Sequence variants of a minibinder against an HD domain-containing protein

The target was an HD domain-containing protein from Actinomycetes.

Target sequence: MTAPIITTRADVARSLADALLGEGTDRWRHSAGVAARASDLALRLGLDHDLLVSAAWLHDIGYAAPLVDTGFHPIDGARHLTSEGWPARVAGLVAYHSGARFVAEIRGLSAELAEFPDEQTVVSDALTYADQTVGPRGQQVDPEARYTEMLHRHGPCSFNARVDPVRRPHLRAIAARIDHLLAQ

Starting binder sequence: SEALRRVLRRIREFLEEAREFDREVFHDDQDNYDDEDFARMSEEEWATLRRFREEYREIMRELRRVLEAM

All structures and binding outcomes described here were computed predictions, and none was checked by experiment.

Introduced into the starting binder, R19P+E36P+L49V gave a predicted affinity that was severely compromised. Binder Arg19, in helix 1, had hydrogen-bonded to the backbone of target Ala19, and Glu36, in helix 2, to the backbone of target Phe159 and Asn160. Leu49, in helix 3, had rested against target Ala65 and Val68. The variant could not be placed reliably on the target. The prolines plausibly disrupted their helices, although no replacement was tested alone, and the starting design remained the running best.

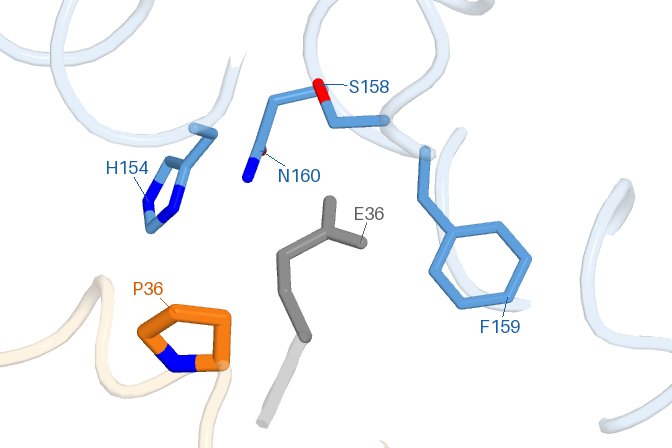
E36P, with the variant laid onto the earlier pose, near target His154, Ser158, Phe159 and Asn160 (old side chain gray, new side chain orange, target residues blue). Dashes in these pictures mark polar contacts in a single prediction; the text follows the consensus of the predictions, so the two can differ.

M60L was predicted to enhance binding. Met60, in binder helix 3, had made no consistent contact with the target, whereas leucine grazed target His80 and Glu84. Elsewhere, binder Asp31 no longer sat close to the like charge of target Asp26, and the backbone of binder Tyr33 lost a hydrogen bond to target Arg27. These mixed changes did not clearly explain the gain. The variant became the running best.

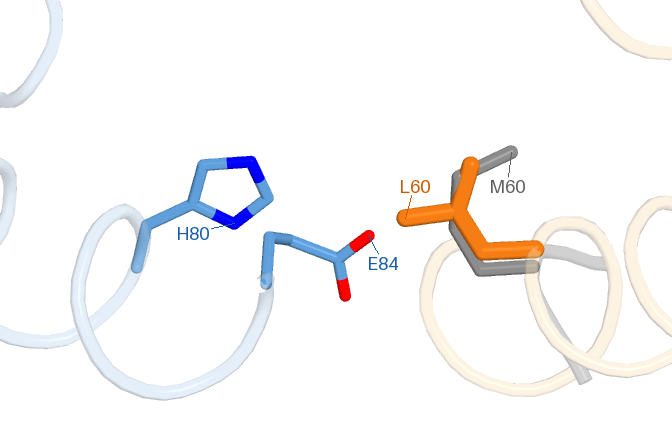
M60L beside target His80 and Glu84.

Where F38I was made, the binder's modelled affinity climbed. Phe38, in helix 2, had lain against target Val68 and Gly71, and the smaller isoleucine met target Tyr63 instead. In the preceding binder loop, the backbones of Asn32 and Tyr33 gained hydrogen bonds to target Arg153 and Arg27, respectively, although binder Asp31 again approached target Asp26. A more compact hydrophobic side chain may have let this loop settle against the target. Ile38 was carried forward with Leu60.

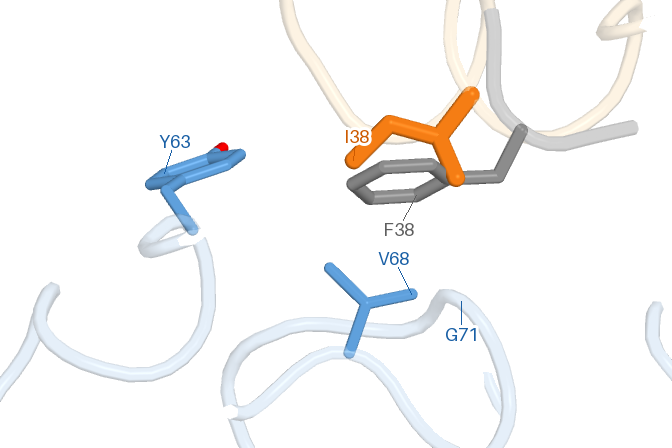
F38I with target Tyr63, Val68 and Gly71.

In the I11E+D31G+E36D variant, the computed bond with the target was stronger than in the running best. Position 11, in binder helix 1, had no persistent target contact before or after. Binder Asp36 kept the glutamate's contacts with target His154, Ser158 and Phe159. The clearest change was in the loop, where Gly31 removed the negative charge beside target Asp26 and formed a backbone hydrogen bond to target Arg27. Binder Gln30 also gained contact with target Thr25 and hydrogen bonds to the backbone of target Asp26, while binder Arg19 lost contact with target Gly22. Relief of charge repulsion was a plausible explanation, but D31G was not isolated. All three replacements entered the running best.

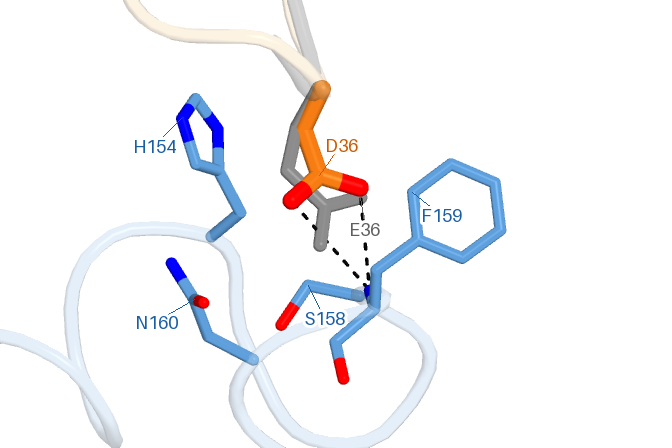
E36D near target His154, Ser158, Phe159 and Asn160.

Introduced on its own, the reversion D36E left the predicted affinity essentially conserved. Either acid at this binder position lay against target His154, Ser158 and Phe159 and hydrogen-bonded to the Phe159 backbone. The site appeared to accept both lengths, suggesting that the preceding gain had come from one or both of the other replacements. Asp36 was retained.

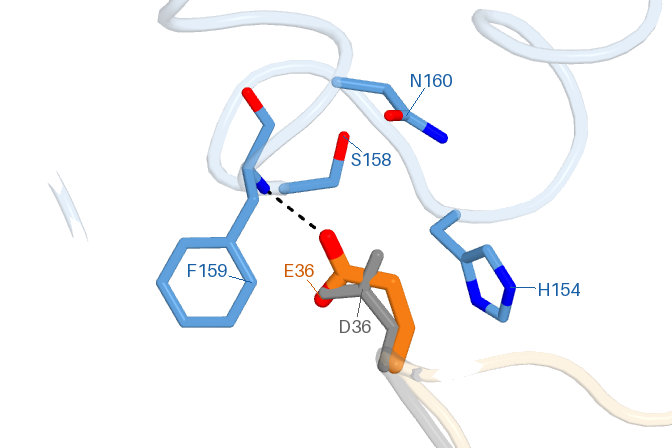
D36E near target His154, Ser158, Phe159 and Asn160.

For D34S, the prediction was no appreciable change in binding. Asp34, in the binder loop, had contacted target Tyr63, formed a salt bridge with target Arg153 and hydrogen-bonded to target His154. Serine only brushed Tyr63 and His154. Binder Asn32 also lost its hydrogen bond to target Arg153, while binder Asp35 gained contact with target Phe159. The polar interactions of Asp34 thus seemed to offer little net benefit, perhaps because a carboxylate must shed water to form them. The running best was unchanged.

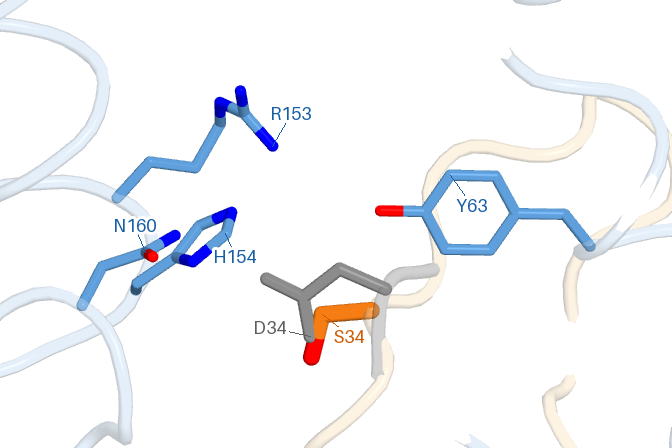
D34S with target Tyr63, Arg153, His154 and Asn160.

With D34V, the binder's expected affinity fell sharply. Valine lost the aspartate's salt bridge and hydrogen bond and made only glancing contact with target Arg27 and Tyr63. Farther along the loop, binder Gln30 lost its contact with target Thr25 and its hydrogen bonds to target Asp26. Because serine had been tolerated, the missing charge was an unlikely cause, and the branched, nonpolar side chain more probably distorted the loop. Valine was not adopted.

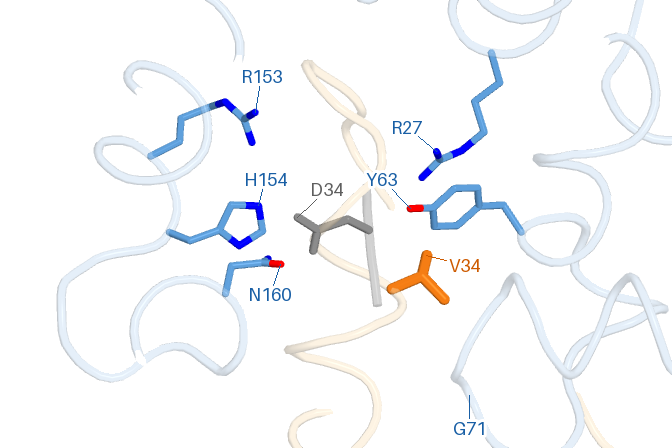
D34V among target Arg27, Tyr63, Arg153 and His154.

In the Q30K+D35L+I38F variant, the modelled association was far weaker than in the running best. Binder Lys30 lacked the glutamine's hydrogen bonds to the backbone of target Asp26 and Arg27. Asp35, in binder helix 2, had nestled against target Tyr63, Phe72 and His73, hydrogen-bonding to both the backbone and side chain of His73, whereas leucine made no lasting contact. Binder Phe38 touched target Val68, as isoleucine did in the running best, and also Gly71. Lost hydrogen bonds and the return of the less favored phenylalanine could all have contributed, and none of the replacements was kept.

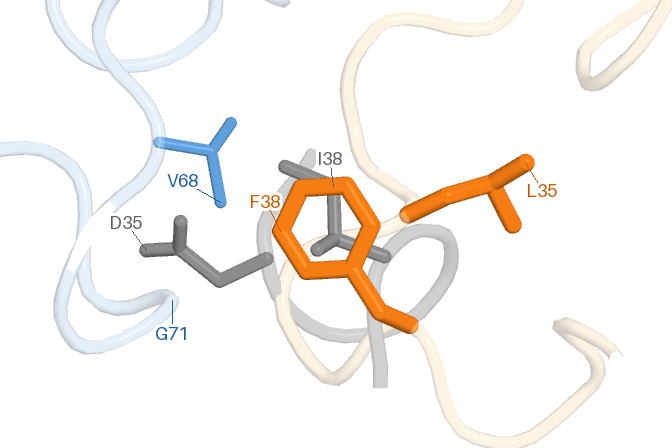
D35L+I38F near target Val68 and Gly71, with the old binder laid onto the new pose.

D34G was predicted to leave binding much as it was. Glycine retained only a faint contact with target Tyr63, and the neighboring binder residues shifted their contacts as they had with serine. That the side chain could be removed altogether supported the inference that valine had been penalized for its shape or nonpolar bulk. Asp34 stayed in the running best.

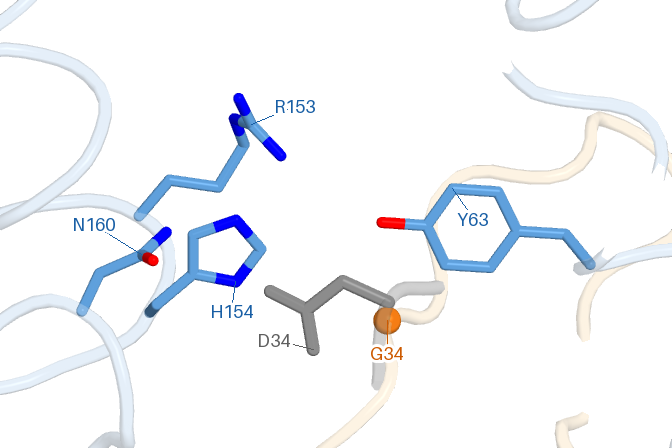
D34G with target Tyr63, Arg153, His154 and Asn160.

Where D35I was made, computed affinity dropped steeply. Isoleucine lost the hydrogen bonds to target His73 and merely skimmed target Tyr63 and Gly71, and binder Gln30 lost its hydrogen bonds to target Asp26. This single replacement suggested that Asp35 anchored the start of helix 2, with its carboxylate satisfying polar groups that a hydrocarbon could not. The earlier variant containing Leu35 fitted the same reading. Asp35 was retained.

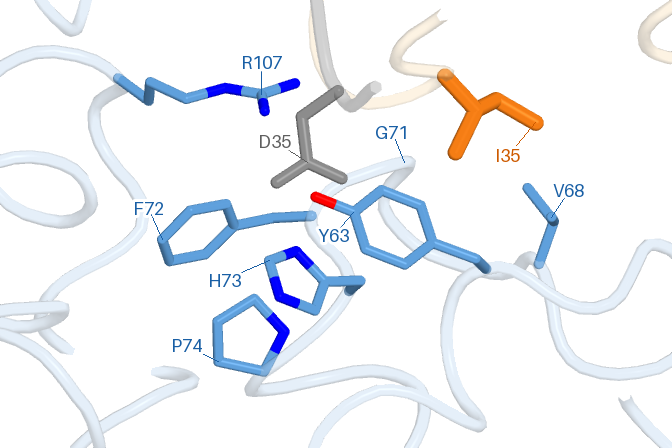
D35I among target Tyr63, Gly71, Phe72 and His73.

Introduced together, Y33A+R40Q+L49P compromised the predicted affinity. Binder Ala33 kept the backbone hydrogen bond to target Arg27 but lost the tyrosine's packing and hydrogen bond with target Tyr63. Gln40, in binder helix 2, lacked the arginine's hydrogen bond to target His154. Binder Pro49 still met target Val68 but no longer Ala65, and may have strained helix 3. New contacts from binder Phe21 and Asp22 to target Ala65 apparently did not compensate. The loss could not be assigned to one replacement, and the variant was set aside.

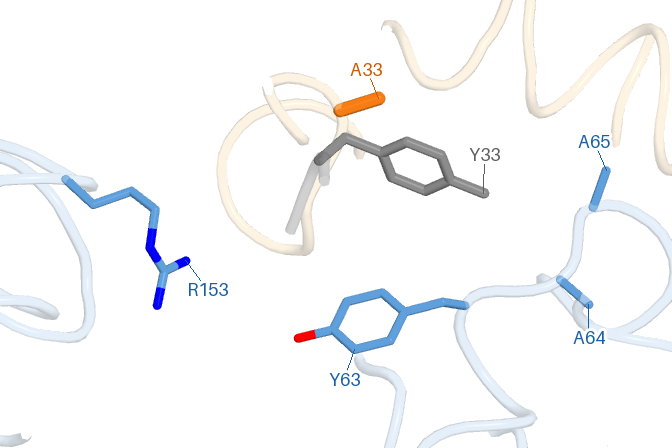
Y33A beside target Tyr63, Ala64, Ala65 and Arg153.

For A39L, the prediction was reduced binding. Ala39, in binder helix 2, had been only just within reach of target Arg107 and Phe159, and leucine pressed against both. At the same time, binder Gln30 lost its contact with target Thr25 and some of its hydrogen bonding to the backbone of target Asp26 and Arg27. The added bulk may have improved local packing at the cost of displacing the loop. Ala39 was kept.

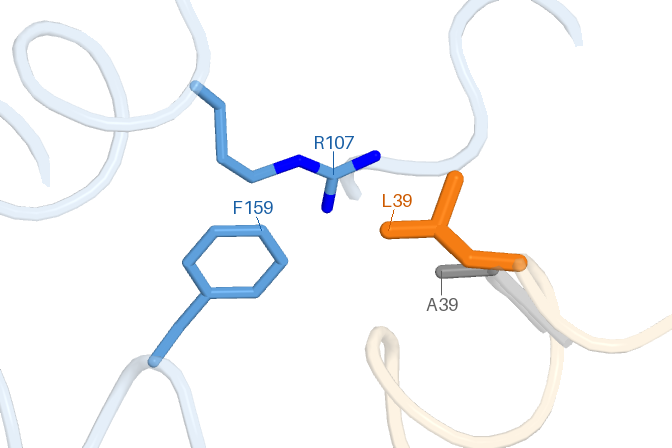
A39L with target Arg107 and Phe159.

With Y56E, the binder's modelled affinity declined. Tyr56, in helix 3, had spanned target Leu20, Pro66, Leu67 and His80, whereas glutamate reached only Pro66. This largely nonpolar patch probably suited a broad aromatic ring better than a narrower, charged side chain. The running best kept its tyrosine.

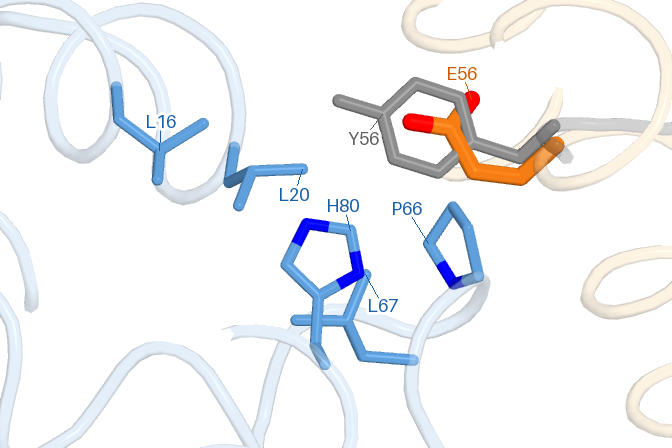
Y56E among target Leu16, Leu20, Pro66, Leu67 and His80.

In the Q30E variant, the predicted interaction was about as strong as in the running best. Glutamate preserved the binder loop's hydrogen bonds to the backbone of target Asp26 and Arg27, although it lost contact with target Thr25 and placed a like charge near Asp26. Backbone pairing therefore seemed more important here than the difference between an amide and an acid. Gln30 was retained.

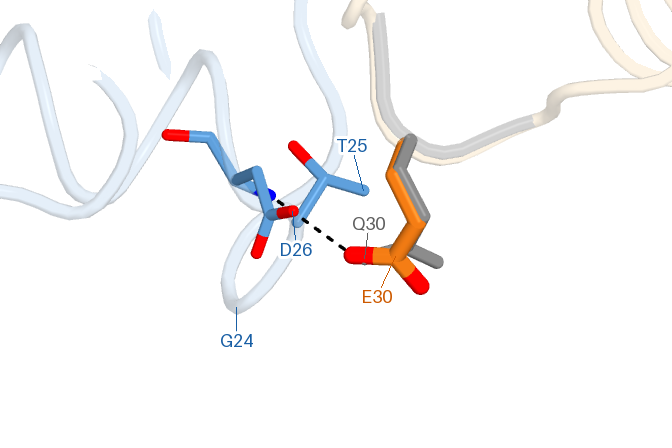
Q30E beside target Gly24, Thr25 and Asp26.

Introduced into the binder loop, D34F greatly compromised the computed affinity. The ring lay against target Arg153 and His154 without the aspartate's polar bonds, and contact with target Tyr63 was lost. As with valine, binder Gln30 lost its contact with target Thr25 and its hydrogen bonds to target Asp26. Taken with the tolerance of serine and glycine, this suggested that branched or bulky nonpolar residues at position 34 kept the loop from seating. The replacement was not carried forward.

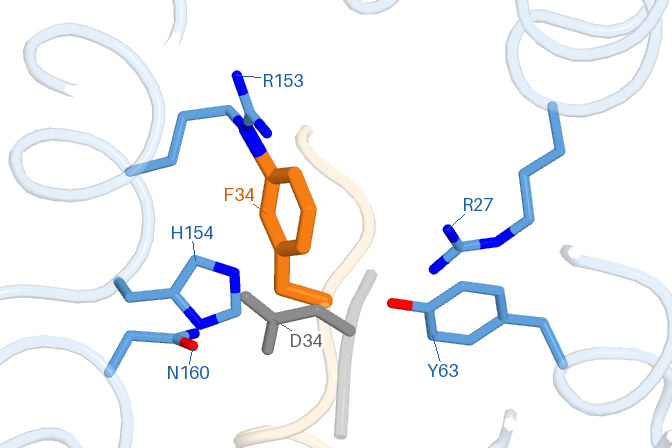
D34F among target Arg27, Tyr63, Arg153 and His154.

D22M was predicted to enhance binding. Asp22, in binder helix 1, had made only marginal contact with target Ala65, and methionine packed against it. Binder Arg19 regained contact with target Gly22 and binder Phe52 met target Pro66, while binder Gln30 and Asn32 lost packing with target Thr25 and Asp26, respectively. A flexible nonpolar side chain was probably a better partner than a carboxylate for the alanine's methyl group. This variant became the running best.

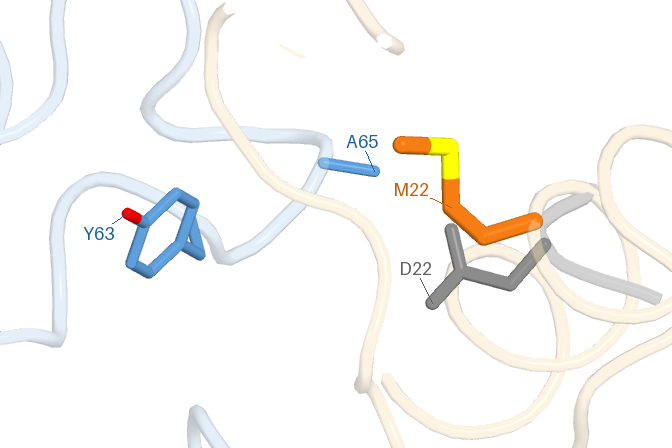
D22M beside target Tyr63 and Ala65.

The best design overall carried I11E+D22M+D31G+E36D+F38I+M60L and was predicted to bind far better than the starting design, with a confidently modelled interface.

Final binder sequence: SEALRRVLRREREFLEEAREFMREVFHDDQGNYDDDDIARMSEEEWATLRRFREEYREILRELRRVLEAM

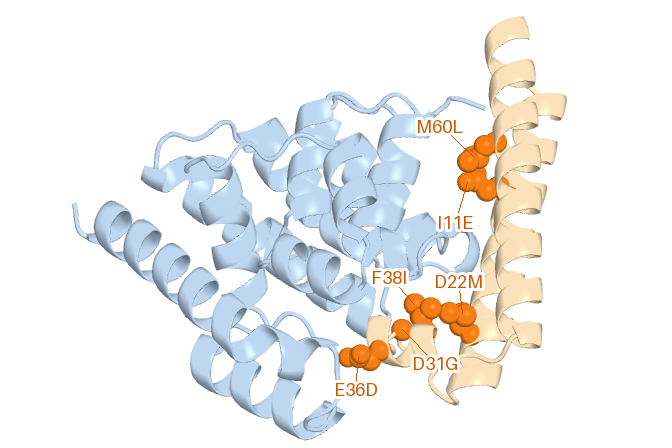
The whole final complex, with the target pale blue, the binder pale orange and the side chains that differ from the start as orange spheres.

Overall, the predictions favored a binder that met this target with a polar loop and the start of helix 2, supported by nonpolar packing from the helices. Single replacements pointed to binder Asp35, hydrogen-bonded to target His73, and the aromatic Tyr56, covering target Leu20, Pro66 and Leu67, as carrying the interface. The favored loop paired its backbone with target Asp26 and Arg27, with glutamine or glutamate at binder position 30 and glycine at 31, though that glycine was introduced only in combination. Binder position 34 accepted aspartate, serine or glycine, and position 36 either acid. Among the binder's nonpolar positions, the models preferred methionine at 22, isoleucine at 38, alanine at 39 and leucine at 60. They disfavored branched or bulky hydrophobic residues at 34 and 35, the added bulk of leucine at 39, an acid at 56 and, on the evidence of combined variants only, proline within the helices.